Fitting a small binder to a bacterial cupin-domain protein, step by step

The target is a cupin type-1 domain-containing protein from Bacteria, and the binder is a minibinder, a single chain of 88 residues. The structures described here are computed, and every effect on binding is likewise read from a structure prediction model's view of the interface; nothing was measured.

Target sequence: MKKEIQDIAPGLIGGVDVQMPGAAQVYRENWFEWRATTLRAGMKQSTLAGGVLNIWKHTPVFAELEYHEDCEMFYFVQGTAIMPFADIKDGKIDMDSVQLVRVPAGTQIVIQPGKAHFVAVAQDDTPVTIIVASPVMDAPRLSPAEPLEGILEI

Starting binder sequence: MKMRQVVQNYENASLSDEFKKEAFREMLDALKEALAGIKFSEEQLRELKDFIPLLVSVMMGIVKKRKKAGEPPNIKVIFWQFDPDDEQ

The starting binder has two helices joined by a loop, then a strand and a loose tail. How it sits on the target is unclear, because the model does not settle on one reliable placement. No contacts can therefore be listed for it yet. Each step below makes one or more substitutions in the best design so far and asks what becomes of binding.

Step 1 combines Q44I, in helix 2, with I78P, in strand 2. The first swaps a polar side chain for a greasy one, and the second puts proline into a strand. Neither old residue has a dependable contact to lose. What happens to binding?

Prediction: the pair is expected to hurt, so the best design so far stays as it was. The new placement is no more reliable than the old, so contacts cannot explain the result. One possible reason is that proline has no backbone N-H to offer a strand partner.

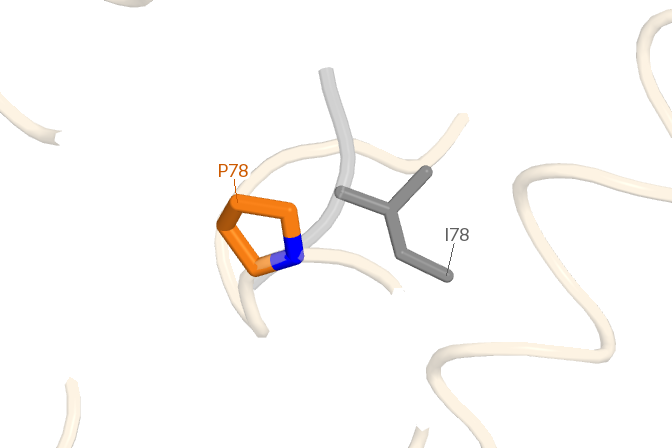
I78P in close-up, with the old side chain in gray and the new one in orange, the old binder laid onto the new pose; target residues would be blue, but none is close enough to be drawn. Throughout, dashed lines are the polar contacts of just the one model drawn; the text follows the consensus of the predictions, so the two can differ.

Step 2 trims two greasy side chains in helix 2, with F51L and V58A. Phenylalanine gives up its aromatic ring, and valine shrinks to alanine. The starting placement is still unsettled, so what Phe51 and Val58 touch is unknown. Does the helix manage with less bulk?

Prediction: this version is predicted to bind more weakly, and neither substitution is kept. The placement remains unreliable. The loss of greasy surface may be to blame, but that is an inference from size alone.

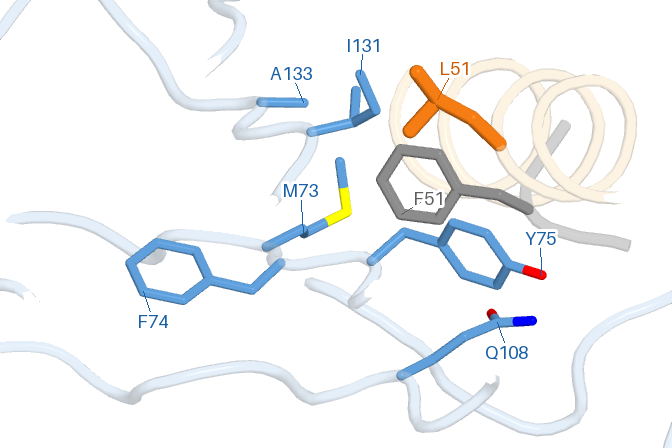
F51L in close-up, with the target's Met73, Phe74, Tyr75, Gln108, Ile131 and Ala133.

Step 3 stays in helix 2 with L54A, which cuts back another greasy side chain, and K65E, which turns a positive charge negative. Again, no trustworthy contact is known for either old residue. Would you expect a gain or a loss?

Prediction: the two together are expected to reduce affinity, and the best design so far is unchanged. With no settled placement before or after, the contacts do not say why, nor which substitution matters more.

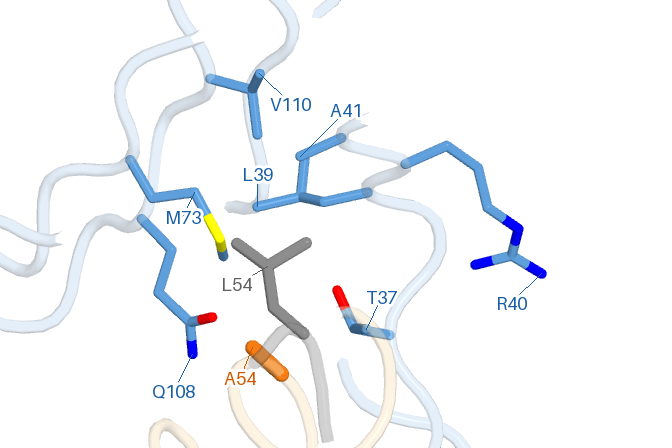
L54A in close-up, with the target's Thr37, Leu39, Arg40, Ala41, Met73, Gln108 and Val110.

Step 4 tries G37D, in the loop between the helices, and E47D, in helix 2. Glycine gains an acidic side chain, while glutamate keeps its charge but becomes one carbon shorter. Contacts for both are still unknown. Can such modest changes matter?

Prediction: the pair is predicted to bind more tightly, and both substitutions are carried forward. The binder now has a readable interface. Asp47 rests against the target's Tyr75, and its backbone hydrogen-bonds to the target's Gln108, while Asp37 has no steady contact. The shorter acid may suit position 47, but the two effects were not separated.

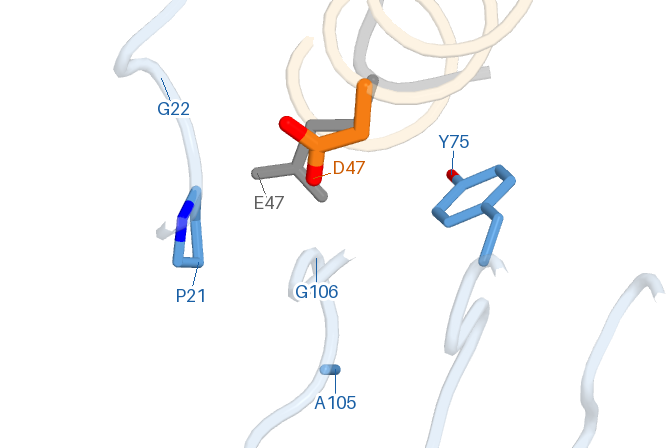
E47D in close-up, with the target's Pro21, Gly22, Tyr75, Ala105 and Gly106.

Step 5 turns to the end of the chain with W80K, in strand 2, and E87V, in the tail. Trp80 pairs backbone to backbone with the target's Gly50, and Glu87 touches nothing steadily. What do a charged residue at 80 and a greasy one at 87 do?

Prediction: binding is expected to stay about the same, so neither substitution is kept. Lys80 still pairs with Gly50 and also with Val52, and Val87 now rests against the target's Leu53. Elsewhere, the binder's Phe82 gains contact with Gly51 while Gln81 loses Val52. These mixed changes offer no clear reason for the result.

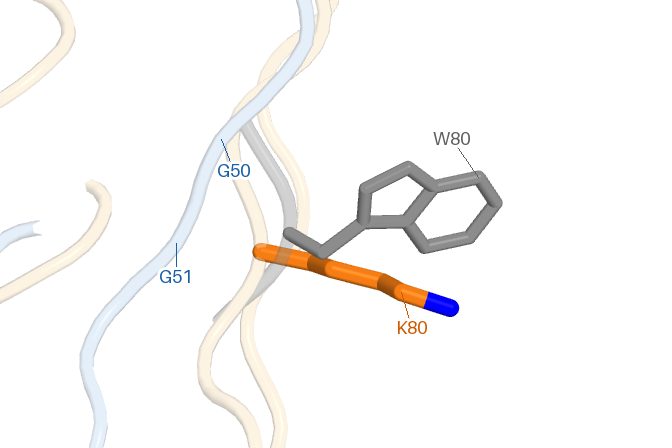
W80K in close-up, with the target's Gly50 and Gly51.

Step 6 brings three greasy substitutions: A34L in helix 1, and F82L and E87V in the tail. None of the old residues has a steady contact with the target. Is this useful grease, or just more of it?

Prediction: the trio is expected to enhance affinity, and all three join the best design so far. Leu82 lies against the target's Gly50, Gly51, Val52, Leu53 and Val132, and its backbone pairs with Val52. Val87 meets Leu53 and Val132, and Leu34 only grazes Val52. Greasy side chains meeting a greasy patch is the likely reason, though credit cannot be divided among the three.

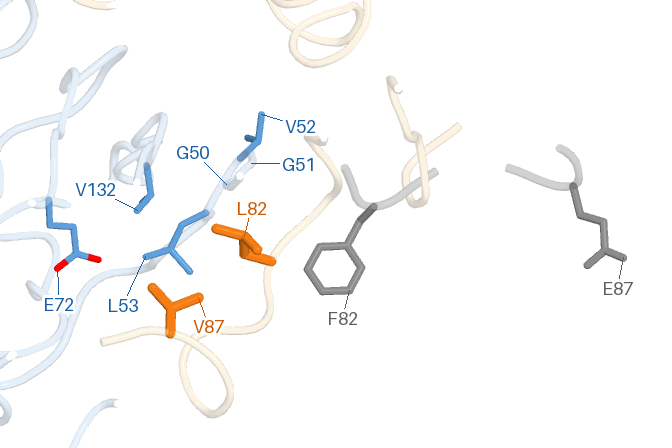
F82L and E87V in close-up, the old binder laid onto the new pose, with the target's Gly50, Gly51, Val52, Leu53, Glu72 and Val132.

Step 7 pairs Q44H, in helix 2, with Q81M, in strand 2. Gln44 lightly touches the target's Tyr75, Val77 and Gln78, and Gln81 makes similarly faint contact with Val52 and Asn54. Can either position be put to better use?

Prediction: no real change in binding is expected, and the best design so far stands. The side chain of His44 hydrogen-bonds to the backbone of the target's Val77, but Met81 has no steady contact. Nearby, Asp47 gains hydrogen bonds to Tyr75 and Gln108, while Leu48 loses its backbone bond to Tyr75. Gains and losses may simply offset each other.

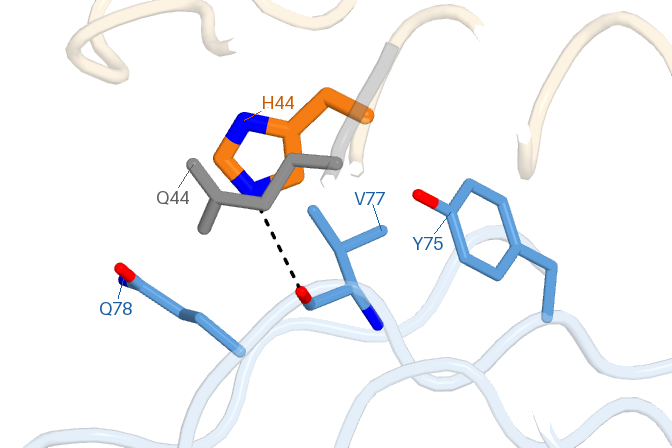
Q44H in close-up, with the target's Tyr75, Val77 and Gln78.

Step 8 is a single substitution in helix 2, K49L. Lys49 lies against the target's Arg35, even though both carry a positive charge. Does replacing the lysine with a neutral, greasy leucine relieve the strain?

Prediction: K49L is expected to hurt badly, and lysine stays. Leu49 has no steady contact with the target, and the binder's Leu35 also lets go of Val77. The inference is that the long lysine's contact with Arg35 is worth more than the like charges cost.

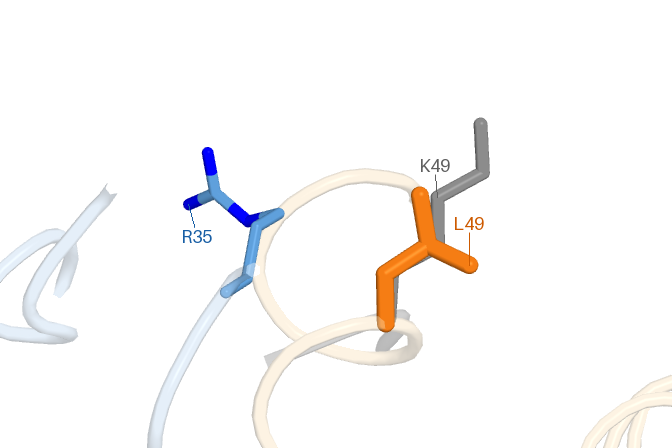
K49L in close-up, with the target's Arg35.

Step 9 returns to that lysine with K49E, alongside V58A in helix 2 and W80Q in strand 2. Lys49 rests against the target's Arg35, Val58 against Ala41, Met43 and Met73, and Trp80 pairs by backbone with Gly50 and Val52. Glutamate carries the charge opposite to arginine's. Does that rescue position 49?

Prediction: the trio is predicted to bind more weakly, and none of it is kept. Glu49 finds no steady contact, despite its charge. Ala58 and Gln80 keep the contacts of the residues they replace. Lost contact at 49 is again a plausible reason, but the other two substitutions may share the blame.

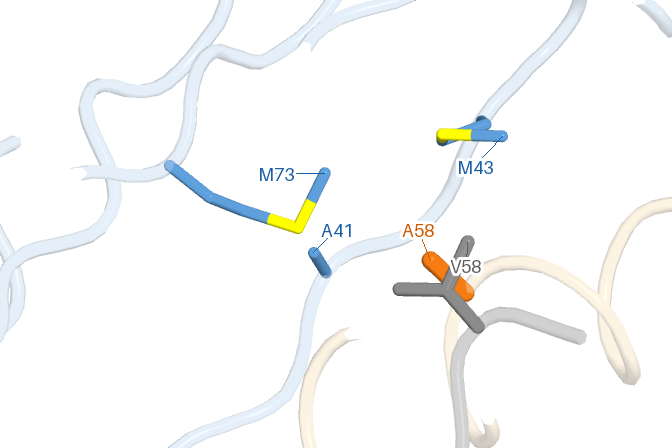
V58A in close-up, with the target's Ala41, Met43 and Met73.

Step 10 alters three loop positions with F40L, D83K and Q88H. Phe40 grazes the target's Val77, and Asp83 grazes Leu53. Gln88 is busier, resting against Glu66, His117 and Val119 and hydrogen-bonding to Glu66 and Val119. Is so well connected a residue worth replacing?

Prediction: together the three are expected to help, and all are carried forward. Leu40 now sits against the target's Val77 and Gln78, Lys83 still only grazes Leu53, and His88 trades its predecessor's contacts for Ala139. The better greasy contact at 40 may contribute, but the contacts do not settle which substitution matters.

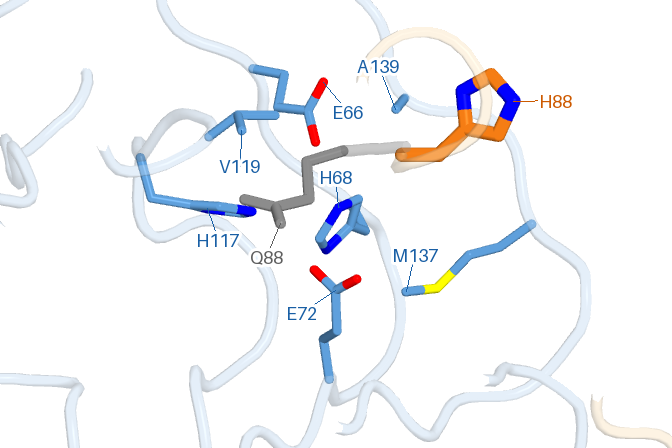
Q88H in close-up, with the target's Glu66, His68, Glu72, His117, Val119, Met137 and Ala139.

Step 11 tests W80K again, this time alone. In strand 2, Trp80 pairs by backbone with the target's Gly50 and Val52, and no steady contact is seen for its large side chain. Does lysine do any better here?

Prediction: W80K is predicted to bind more tightly, and it becomes part of the best design so far. Lys80 keeps both backbone pairings. Elsewhere, Leu35 regains Val77 and Ile131 and Ile38 regains Thr129, while Leu34 and Leu40 lose contacts. The lysine's own contacts do not explain the gain; at most, the tryptophan's bulk was not needed.

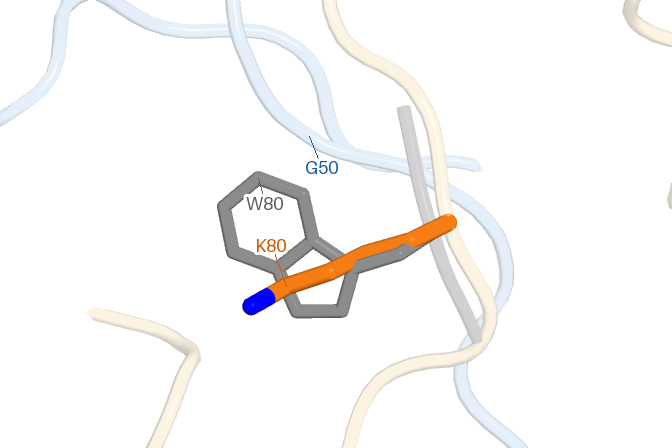
W80K in close-up, with the target's Gly50.

Step 12 reshapes three greasy positions with L55I and I62N, in helix 2, and L82I, in the tail. Leu55 rests against the target's Leu48 and Ile62 against Ser46. Leu82 covers Gly50, Gly51, Val52, Leu53 and Val132 and pairs by backbone with Val52. How much reshaping can they take?

Prediction: affinity is expected to drop sharply, and all three are dropped. The model no longer finds a dependable placement, so no new contacts can be read. Asparagine is a poor stand-in for a greasy residue, which may matter, but the three effects cannot be separated.

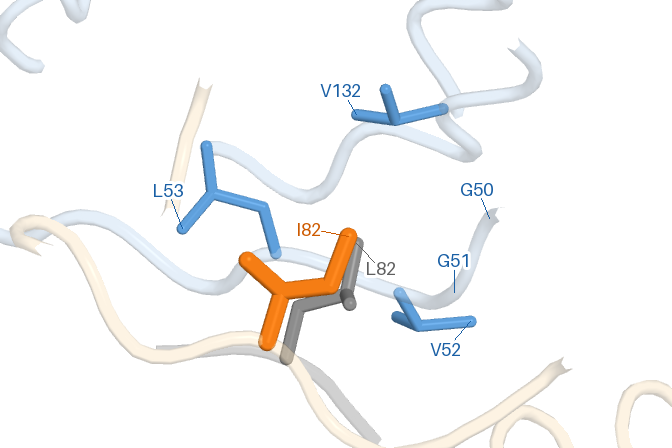
L82I in close-up, with the target's Gly50, Gly51, Val52, Leu53 and Val132.

Step 13 puts L48F and L55P into helix 2. Leu48 lies against the target's Tyr75 and hydrogen-bonds to it through its backbone, while Leu55 rests against the target's Leu48. Can the helix accept a larger ring and a proline?

Prediction: the pair is expected to hurt severely, and the best design so far is unchanged. The reliable placement is lost again. Proline tends to disrupt the middle of a helix, which is a likely reason, although L48F was not tested apart from it.

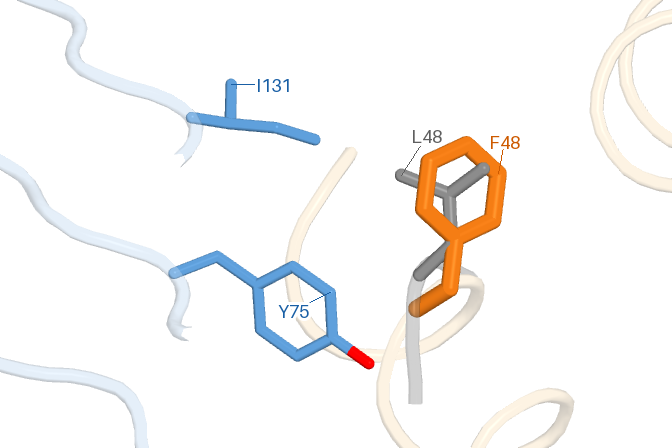
L48F in close-up, with the target's Tyr75 and Ile131.

Step 14 changes K80Q and Q81K, in strand 2, and H88Q, at the chain's end. Lys80 pairs by backbone with the target's Gly50 and Val52, and Gln81 grazes Val52 and Asn54. His88 now hydrogen-bonds to Glu66, His68, Glu72 and His117 and rests against Met137 and Ala139. What if glutamine returns to 88?

Prediction: this trio is predicted to bind far more weakly, and nothing is kept. Gln80 holds the backbone pairing and Lys81 still grazes Val52, but Gln88 has no steady contact. Losing the histidine's many contacts is the likeliest reason, though the other substitutions could add to it.

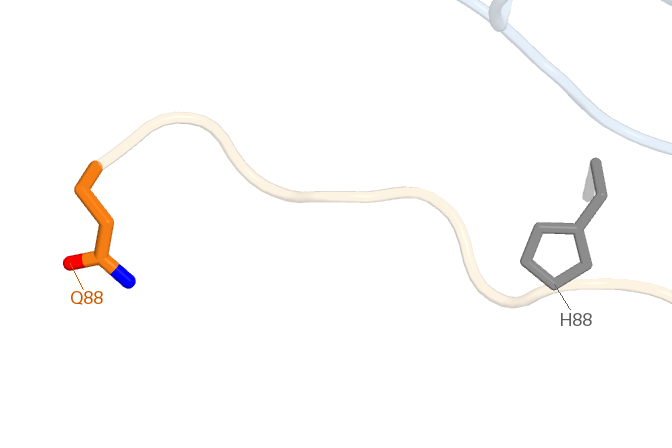
H88Q in close-up, the old binder laid onto the new pose; no target residue is close enough to be drawn.

Step 15 takes K21Q, in helix 1, and S57G, in helix 2. Lys21 rests against the target's Phe32, and Ser57 touches nothing steadily. Does the interface notice?

Prediction: hardly, since binding is expected to stay about the same, and the best design so far is retained. Gln21 loses the contact with Phe32, and Gly57 makes none. The inference is that Lys21's contact adds little.

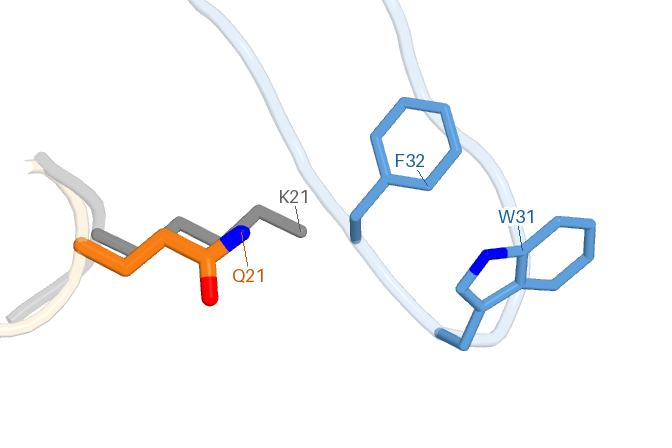
K21Q in close-up, with the target's Trp31 and Phe32.

Step 16 is a single substitution in helix 2, D50E. Asp50 forms a salt bridge with the target's Arg35, rests against Ala24 and hydrogen-bonds through its backbone to Gln108. Glutamate has the same charge on a side chain one carbon longer. Is the extra reach useful?

Prediction: D50E is expected to reduce affinity, and aspartate stays. Glu50 keeps all those contacts and adds packing against Arg35, so the cause must lie elsewhere. Leu35 loses Val77 and Ile131, and Gln44 loses its backbone bond to Tyr75. The longer side chain may shift the binder slightly, but that is only an inference.

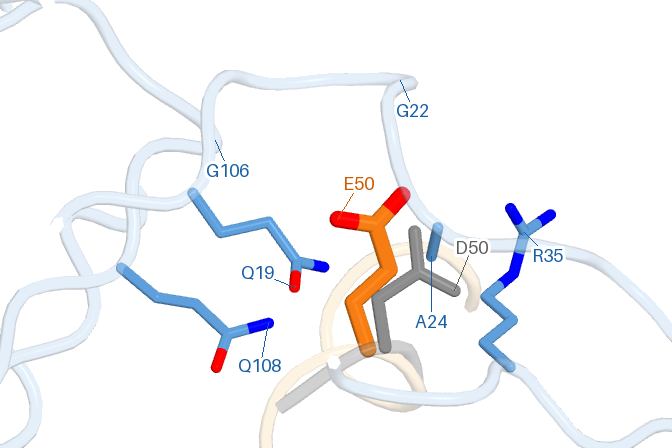
D50E in close-up, with the target's Gln19, Gly22, Ala24, Arg35, Gly106 and Gln108.

The best design overall is the one reached at step 11. It carries A34L, G37D, F40L, E47D, W80K, F82L, D83K, E87V and Q88H, and it is predicted to bind far more tightly than the starting design.

Final binder sequence: MKMRQVVQNYENASLSDEFKKEAFREMLDALKELLADIKLSEEQLRDLKDFIPLLVSVMMGIVKKRKKAGEPPNIKVIFKQLKPDDVH

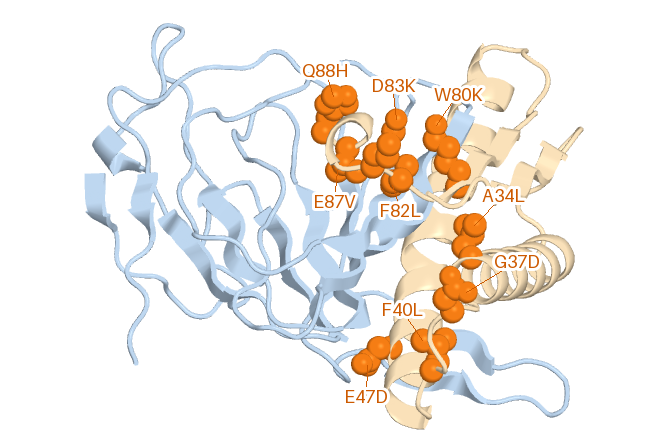
The whole final complex, with the target in pale blue, the binder in pale orange and the side chains that differ from the start as orange spheres.

What does this target want from a binder? The predictions favor a helix 2 that sets greasy side chains at 51, 54, 55 and 58 against the target's own greasy surface, including Leu39, Leu48, Met73 and Ile131. Trimming or reshaping them appears only in weaker designs, though always in company. Beside them, the target's Arg35 favors lysine at 49 and aspartate at 50; leucine at 49 and glutamate at 50 each do worse alone.

Strand 2 pairs by backbone with the target's strand around Leu48, Gly50 and Val52. At 80 that pairing survives lysine, tryptophan or glutamine, and lysine beats tryptophan when tested alone in the later design. The tail favors leucine at 82 and valine at 87 against Leu53 and Val132, and histidine at 88 near Glu66 and His117, although these rest on grouped substitutions.

The predictions advise against proline in helix 2 or strand 2, and against a polar residue at 62, again with the doubt that comes from grouped changes. Positions 21 and 57 look forgiving for the substitutions tried, and so does 44 for histidine.